The target is a BRCT domain-containing protein from Bacillaceae: MKENHSIAGKNFVITGRLSKTRREVASEIIANGGNMMGAVTAKTDYLIIGQRFGNTKTSAAFRHGTYTITEDELYKMIEKEY
The starting binder is an antibody Fv, heavy chain then light chain: VH: QVQLQESGPGLVAPSQSLSITCTVSGFSLTDADINWVRQPPGKGLEWLGMIYRSGSTNYNSALKSRLSISKDNSKSQVFLKMNSLHTDDTARYYCARGRSQVPLYWGQGTTVTVSS VL: DIVLTQSPASLSASVGETVTITCRASGNVGNYLAWYQQKQGKSPQLLVYYVSNLLDGVPSRFSGSGSGTQYSLKINSLQPDDFGSYYCQHFRNPRTFGGGTKLEIK

A model of the two together, with the target as the first chain:
């Protein structure tokens, strides 16, 4: 089993429109040992932002200090190029 | 208290190299991305590059061949190096911590003058 | 690289007036746009992130809007503290700033 230390055991939330479907992106995160969440909480490690996102998840991420990354940055983490 | 402070050489001759250190406190560099921005006297802001908390970097395309950003997490320091200086590189240099993808916390900046 | 063109480059206005500063992107930046204020001799300060979200403590007379390639910062009922320079920035990579708009008292 390939271990990705940047993703394994981490909690992810997606907001907005991505270039791949959310299902495809979520599957890649899960395949690397990450967990998907529906809302940003204090336990969320990453918020992935796409386009045309509303304020609910981004406001929560700002309040919790949640690290916010783009889809491109996520794929660098998956490819271990971060 | 999140704080960033830049320290640089002040005066540097053309063709030499510039090294600036950003010392941070109130947060860990393993949890934050750091941006570098400069501002020539009387002119606008220019983004130079950034280092992600992972250590990966991204640079201004026009300056990429002359720039290097690195860090030492244990010393809470981020380093900007620029080679082959021109007088046009005279500016105030800032480091800034991002939040939600944008620089939020800025250092006071340090002025670097490139003059012979 | 995406170029941000701000207009006007400078603007004179009186206290109490409403002003609008525009930022046009050479490519689609979507929600990835922020606005900064910079006072003479000071570091830049974030005002608006993700196009329209005001940073806590920023007066509600500031508002950001736009999408795609055209964005605006509007300042209603100018106060003395609002005079200074304003910059847009996108955060697609590589990031770039707009050229700035200097807002001066008339």
């Amino acid at each position: 089993m390939k271990e990705n230390h940047s993703i394994a055991g981490k909690n992810f939330v997606i907001t907005g429109r991505l270039s791949k479907t959310r299902r495809e992106v979520a599957s890649e995160i899960i395949a690397n040992g990450g967990n998907m969440m529906g809302a940003v909480t204090a336990k969320t490690d990453y918020l992935i932002i796409g386009q045309r996102f509303g304020n609910t998840k981004t406001s929560a991420a700002f309040r919790h200090g949640t690290y916010t990354i783009t889809e491109d940055e996520l794929y660098k983490m998956i490819e271990k190029e971060y | 208290q999140v704080q960033l402070q830049e320290s640089g050489p002040g005066l540097v001759a053309p063709s030499q190299s510039l090294s600036i250190t950003c010392t941070v406190s109130g947060f860990s560099l393993t949890d934050a991305d750091i941006n570098w921005v400069r501002q020539p006297p009387g002119k606008g802001l220019e983004w130079l590059g950034m280092i992600y908390r992972s250590g990966s970097t991204n640079y201004n395309s026009a300056l990429k061949s002359r720039l290097s950003i690195s860090k030492d997490n244990s010393k809470s320091q981020v380093f900007l190096k620029m080679n082959s200086l021109h007088t046009d590189d005279t500016a105030r240099y800032y480091c800034a911590r991002g939040r939600s993808q944008v620089p939020l916390y800025w250092g006071q900046g340090t002025t670097v003058t490139v003059s012979s | 690289d995406i170029v941000l063109t701000q207009s006007p480059a400078s603007l004179s206005a009186s206290v109490g007036e409403t002003v609008t500063i525009t930022c046009r992107a050479s490519g689609n930046v979507g929600n990835y746009l922020a606005w900064y204020q910079q006072k003479q001799g000071k570091s830049p300060q974030l005002l608006v992130y993700y196009v329209s979200n005001l940073l806590d403590g920023v007066p509600s007379r500031f508002s950001g809007s736009g999408s795609g390639t055209q964005y605006s910062l509007k300042i209603n009922s100018l106060q003395p503290d609002d005079f200074g320079s304003y910059y847009c920035q996108h955060f697609r990579n590589p990031r770039t700033f707009g050229g700035g708009t200097k807002l001066e008292i008339k």

The site centers on target F62, a greasy helix residue, flanked by I49, Y67 and T68 on strands and by the acid E73. In the starting design, heavy R99 and L104 and light Y49 and L55 all meet F62. Heavy D33 hydrogen-bonds to Y67, heavy Y52 to E73, and light Y32 to the backbone of I49 and G50.

Every pose and score here is a structure model's prediction; no assay has tested any of it, so real binding is unknown. Numbering runs sequentially along each chain. The parent is the best design so far, and each variant is compared with it.

## Heavy D33 and R53, light S52

What follows from D to Y at position 33 (heavy CDR-H1), R to K at position 53 (heavy CDR-H2) and S to K at position 52 (light CDR-L2)?

The variant scores far below the parent, which stays. In the parent, heavy D33 hydrogen-bonds to and packs against target Y67, while heavy R53 hydrogen-bonds to Y46. Light S52 has no lasting contact. The model cannot place the variant reliably, so its new contacts are unreadable and the three substitutions cannot be separated.

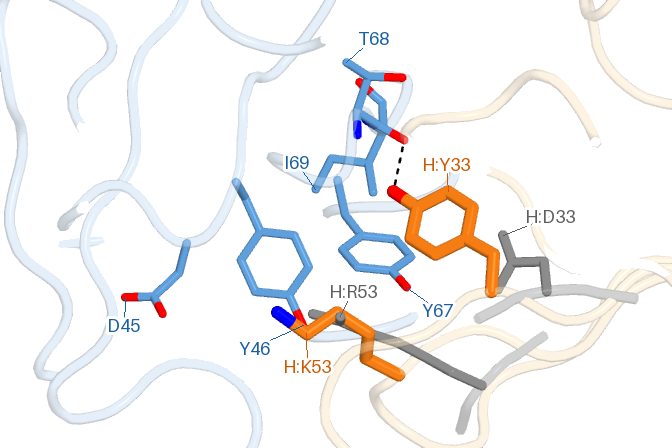
Heavy D33Y and R53K near target Y46 and Y67, with the old side chains gray, the new ones orange and the target's residues blue. These views use one predicted model apiece and draw its polar contacts as dashes; the description keeps to bonds found in a majority of the models.

## Heavy D33 and S56, light G30

What if D to Y at position 33 in the heavy chain comes with S to A at position 56 (heavy CDR-H2) and G to Y at position 30 (light CDR-L1)?

This too scores far below the parent, and nothing is carried forward. Heavy S56 hydrogen-bonds to the backbone of target E81 and packs against Y82; alanine's side chain cannot hydrogen-bond, which may contribute. Light G30 only grazes Q51. Again the pose is too uncertain to show what the new residues do.

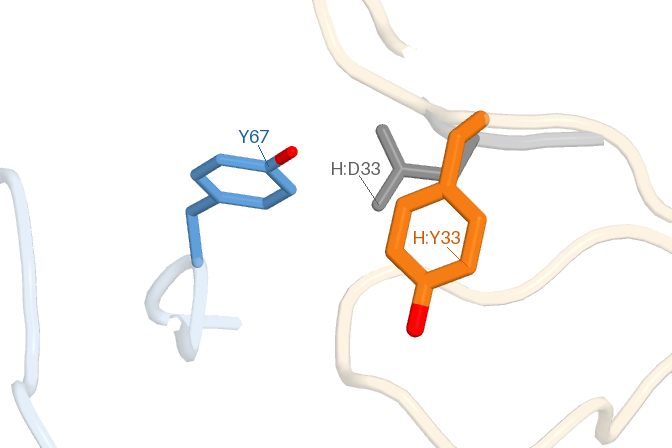
Heavy D33Y beside target Y67, with the variant laid onto the earlier design's pose.

## Heavy R99, light N31 and Y32

Can the tip of CDR-H3 and the light CDR-L1 change together: R to N at position 99 in the heavy chain, N to Y at position 31 and Y to Q at position 32 in the light chain?

The variant scores above the parent and replaces it, so all three substitutions carry forward. Heavy N99 keeps both the hydrogen bond to the F62 backbone and the packing on F62. Light N31 had bonded around Q51 and R52; Y31 instead packs across I49, G50, Q51 and F53. Light Q32 trades bonds to the I49 and G50 backbone for bonds to T68. The whole pose shifts, and heavy Y52 loses E73. Tyrosine's broad ring probably suits this patch, but the gain belongs to the trio.

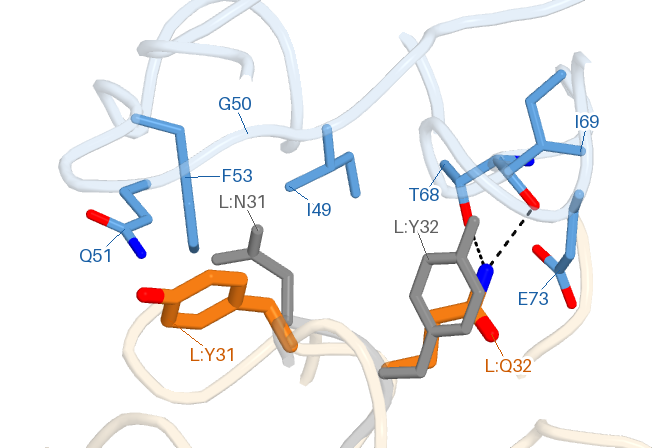
Light N31Y and Y32Q near target I49, F53 and T68, with the old binder laid onto the new pose.

## Heavy D33 and N99, light S52

How does the new parent take D to Y at position 33 and N to R at position 99 in the heavy chain, plus S to K at position 52 in the light chain?

It scores far below the parent, which stays. Heavy D33's hydrogen bond to target Y67 disappears, and Y33 finds no steady partner. Heavy R99 leaves F62 and lies against R63, an unfavorable meeting of like charges, one would expect. Light K52 swaps S52's bond to N55 for packing on F53 and a bond to its backbone, but that does not rescue the variant.

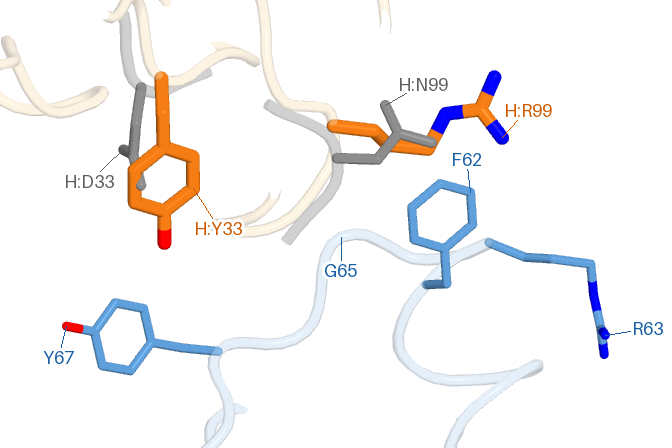
Heavy N99R and D33Y near target F62, R63 and Y67.

## Heavy G98 and N99, light S52

Suppose N to R at position 99 and light S to K at position 52 are tried again, now with G to A at position 98 (heavy CDR-H3) and D33 left alone?

This variant scores above the parent and becomes the new one, carrying A98, R99 and light K52 forward. R99 now packs on target F62, and K52 again engages F53. Heavy S100 gains packing on F62 and a bond to the A61 backbone, while heavy D33 and R53 let go of Y67. A98 itself touches nothing steadily. Since R99 and K52 also appear in the previous variant, the difference lies in Y33 or A98; the two cannot be told apart here.

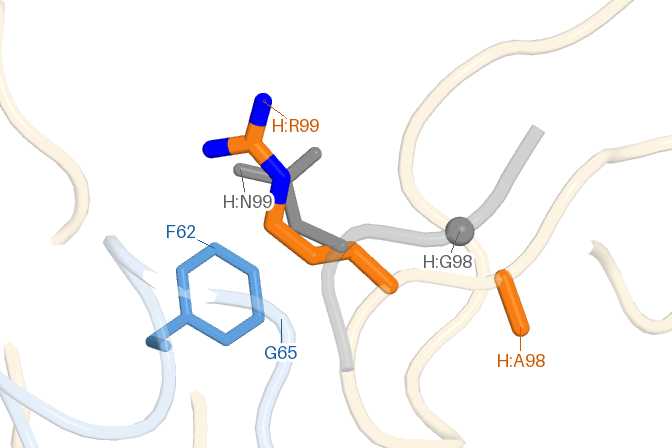
Heavy N99R and G98A near target F62 and G65.

## Heavy D33, R53 and P103

In this parent, what do D to Y at position 33, R to K at position 53 and P to M at position 103 (CDR-H3) do, all in the heavy chain?

The variant scores below the parent, which is kept. Heavy D33 had merely brushed target Y67, and Y33 now packs against it. Positions 53 and 103 have no steady contact before or after. Heavy V102 loses F62 while light L46 gains it. These contacts do not clearly explain the drop.

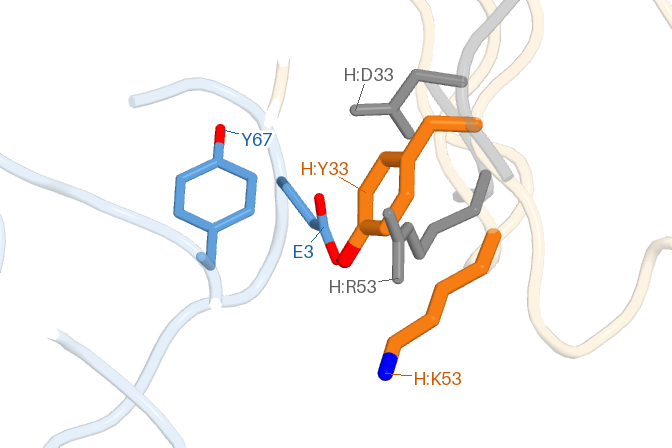
Heavy D33Y and R53K near target E3 and Y67.

## Heavy D33 and Y52, light Q32

What about D to N at position 33 and Y to L at position 52 in the heavy chain, with Q to R at position 32 in the light chain?

The score falls far below the parent's, and the parent stays. Light R32 forms a salt bridge with target E73 and bonds to the T68 backbone, where Q32 barely made contact. Elsewhere, heavy L52 loses Y52's packing on E3, heavy S54 loses its bond to E3, and N33 touches nothing steadily. One new charge pair evidently does not offset the rest.

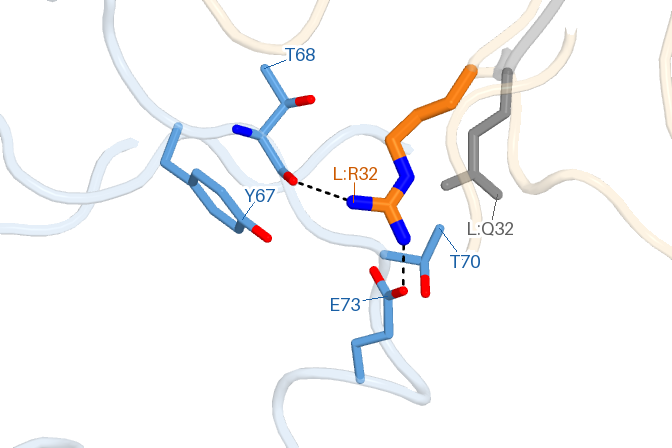
Light Q32R near target T68 and E73.

## Heavy S54 and V102, light Y49

Are close relatives tolerated: S to N at position 54 (CDR-H2) and V to I at position 102 (CDR-H3) in the heavy chain, and Y to F at position 49 (framework) in the light chain?

The variant scores below the parent, so none is kept. Heavy I102 and light F49 both still pack on target F62. Heavy S54, however, hydrogen-bonds to E3, and the larger N54 does not. That loss is a plausible cause, though not an isolated one.

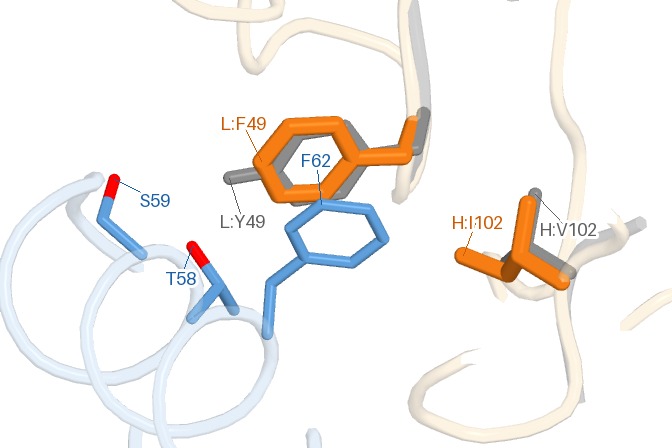
Light Y49F and heavy V102I around target F62.

## Heavy S54 and Q101, light K52

What if larger or greasier side chains go in: S to Y at position 54 and Q to L at position 101 (CDR-H3) in the heavy chain, W for K at position 52 in the light chain?

The result scores far below the parent, which remains. Heavy Q101 bonds to target T68 through both side chain and backbone, and packs on Y67 and T68; L101 only packs on T68. Heavy Y54 turns from E3 to Y46 and Y67, and light W52 trades F53 for N55. The pose shifts as well. Leucine's inability to hydrogen-bond likely hurts.

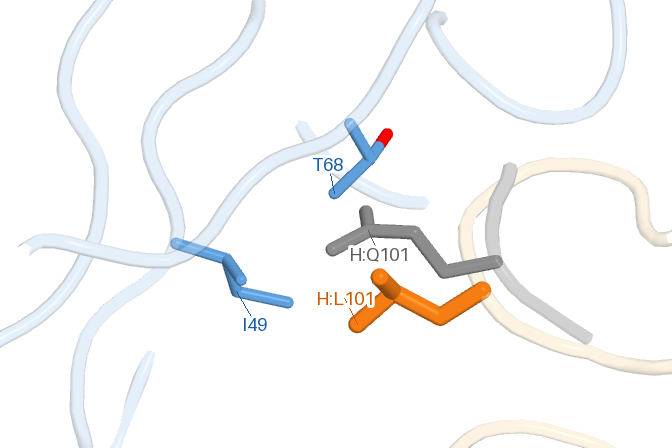
Heavy Q101L near target I49 and T68, with the old binder laid onto the new pose.

## Light Y31, Q32 and K52

Can the light chain go back to its starting residues at two positions, Y to N at 31 and Q to Y at 32, with K to N at position 52?

It scores far below the parent, and the parent stands. Y31 packs on target I49, F53, T68, I69 and T70 and bonds to T68; N31 reaches only F53. Y32 recovers packing on I49 and a bond to the G50 backbone, while N52 bonds to N55 instead of F53. The pose shifts again. The small polar N31 probably covers too little of this patch.

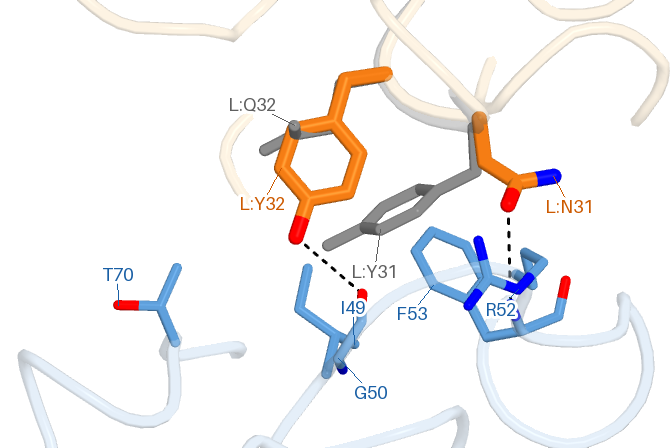
Light Y31N and Q32Y near target I49, G50 and F53, with the old binder laid onto the new pose.

## Heavy Y52 and S100, light Y49

How do Y to L at position 52 and S to D at position 100 (CDR-H3) in the heavy chain fare alongside Y to L at position 49 in the light chain?

Far below the parent, which is retained. Heavy S100 bonds to the backbone of target A61 and T66 and packs on F62, which light Y49 also covers; heavy Y52 packs on E3. The variant has no dependable pose. A negative charge beside greasy F62 may be unwelcome, but the trio hides the cause.

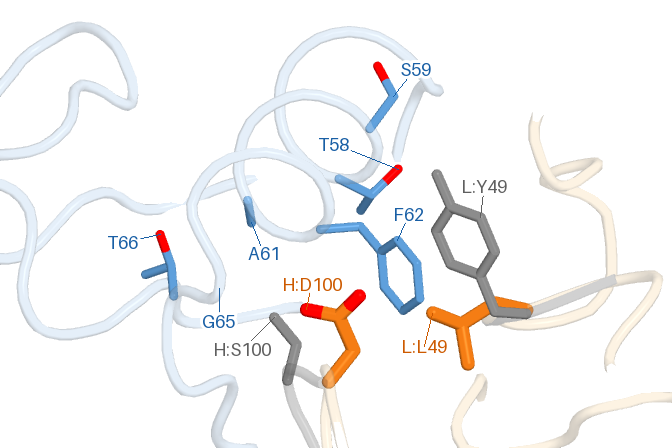
Heavy S100D and light Y49L near target A61, F62 and T66, with the variant laid onto the earlier design's pose.

## Heavy D33 and S100, light R92

What do D to S at position 33 and S to A at position 100 in the heavy chain do, with R to Y at position 92 (light CDR-L3)?

This variant scores far below the parent, which stays. Heavy A100 loses S100's bonds to A61 and T66 along with the F62 packing, and rests on G65 instead. Light R92 gives up a salt bridge with target D72; Y92 packs on E73. Removing a hydroxyl and a charge that both had partners is a likely, if shared, cause.

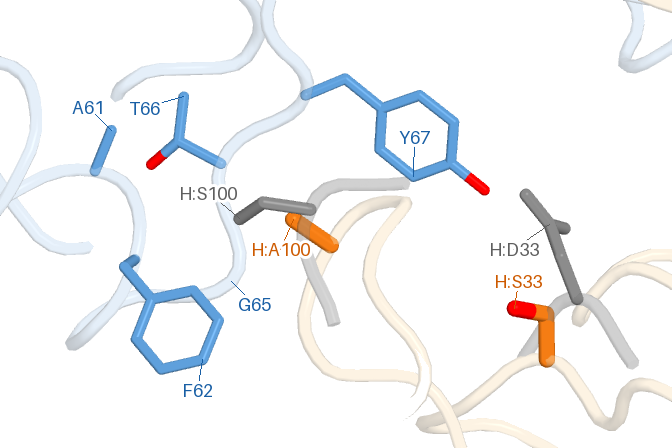
Heavy S100A and D33S near target A61, F62 and T66.

## Heavy S54, light Y31 and N53

What happens with S to F at position 54 in the heavy chain, and Y to V at position 31 and N to G at position 53 (CDR-L2) in the light chain?

The score lands far below the parent's; no substitution is kept. Light V31 holds only F53 of Y31's wide set of contacts. Heavy F54 loses the bond to target E3, and light G53 loses N53's bond to T58. The pose shifts too. Valine is greasy but small and cannot hydrogen-bond through its side chain, so it probably replaces Y31 poorly.

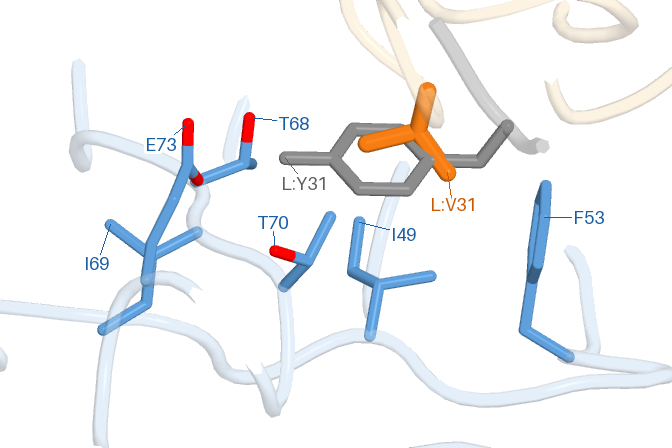
Light Y31V near target I49, F53 and T68.

## Heavy R53 and S54, light Y50

Would R to S at position 53 and S to D at position 54 in the heavy chain work with Y to W at position 50 (light CDR-L2)?

The variant scores below the parent, which remains. Light W50 covers target I49, T58, A61, F62 and T68, more than Y50 does, though it gives up F53. Heavy S53 bonds to K2, and D54 packs on K2 instead of bonding to E3. Meanwhile light Y31 loses its side-chain bonds to T68. The bulkier W50 may come at Y31's expense.

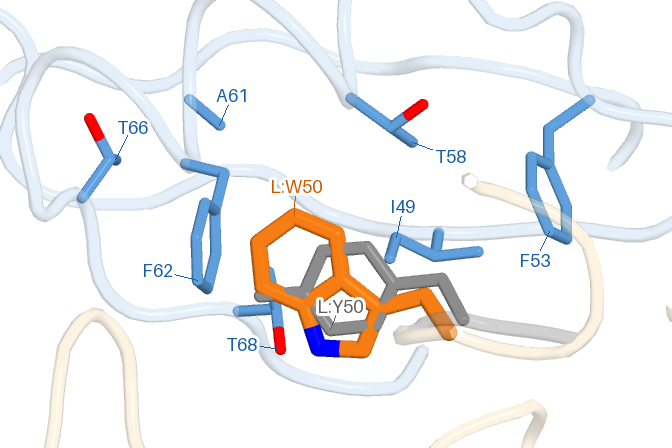
Light Y50W near target T58, F62 and T68.

## Heavy N58 and V102, light Y49

What if N to Y at position 58 (CDR-H2) and V to D at position 102 in the heavy chain join Y to T at position 49 in the light chain?

The score is far below the parent's, and the parent is kept. Heavy V102 and light Y49 both pack on target F62, and heavy N58 packs on K2. No trustworthy pose emerges for the variant. An acid and a small polar residue are poor matches for greasy F62, a reasonable inference for the drop.

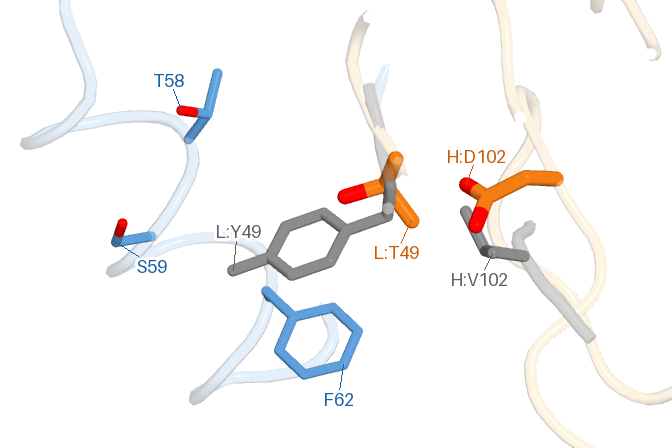
Light Y49T and heavy V102D around target F62.

## Light Y31, Y49 and Y50

Can three light-chain tyrosines go at once, with Y to T at position 31, Y to M at 49 and Y to R at 50?

The variant scores far below the parent, which holds. Together these tyrosines cover target I49, F53, T58, F62 and T68. The model offers no settled pose without them, so their separate shares stay unknown. Losing three aromatic rings at once is the likely problem.

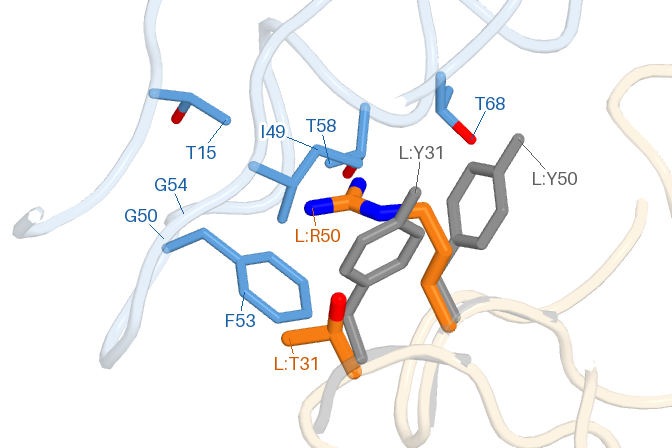
Light Y31T and Y50R near target I49, F53 and T68, with the variant laid onto the earlier design's pose.

## Heavy T57 and N58, light K52

And T to N at position 57 with N to M at position 58 in the heavy chain (both CDR-H2), plus K to E at position 52 in the light chain?

It scores below the parent, so the parent stays. Light K52 bonds to the backbone of target F53 and packs on it; E52 only skims F53 and N55. Heavy M58 loses N58's packing on K2, and light Y31 loses T68. Reversing the charge at position 52 may matter, but it is not tested alone.

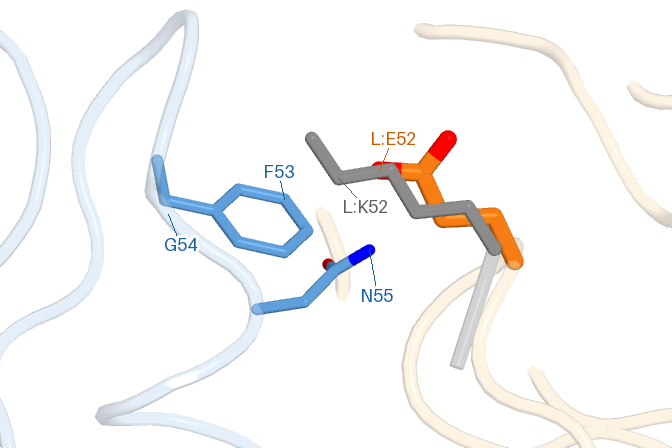
Light K52E near target F53 and N55.

## What this target wants

The best design overall is the parent carrying heavy A98 and light Y31, Q32 and K52, with heavy R99 as at the start. It scores far above the starting design, and its modelled interface is moderately confident: VH: QVQLQESGPGLVAPSQSLSITCTVSGFSLTDADINWVRQPPGKGLEWLGMIYRSGSTNYNSALKSRLSISKDNSKSQVFLKMNSLHTDDTARYYCARARSQVPLYWGQGTTVTVSS VL: DIVLTQSPASLSASVGETVTITCRASGNVGYQLAWYQQKQGKSPQLLVYYVKNLLDGVPSRFSGSGSGTQYSLKINSLQPDDFGSYYCQHFRNPRTFGGGTKLEIK

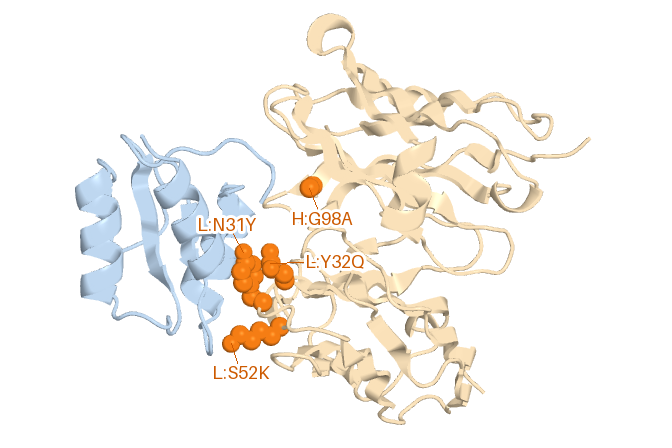
The whole final complex, target pale blue and binder pale orange, with side chains that differ from the start as orange spheres.

The predictions favor a greasy, partly aromatic cover over target F62, built from heavy V102 and L104 and light Y49 and L55. Keeping that contact is not enough, since I102 and F49 keep it in a lower-scoring variant.

Light position 31 favors tyrosine, which spans I49, F53 and T68; N, V and T there all sit in variants far below the parent. Light position 50 also favors tyrosine over W or R. At light position 52, lysine reaches F53, and W, N and E all come with lower scores.

In the heavy chain, small or polar side chains with definite partners do best: S100 at the A61 and T66 backbone, Q101 at T68, and S54 at E3. Every replacement tried at these three positions accompanies a drop. So does every replacement of D33, though its own contact fades in the final design. Position 99 is more forgiving, as both N and R appear in improved variants.

What to avoid, as far as the predictions go, is acid near F62, lost hydrogen bonds to T68, and extra bulk at heavy position 54. Substitutions always came in threes, so these remain leanings rather than proofs for any single residue.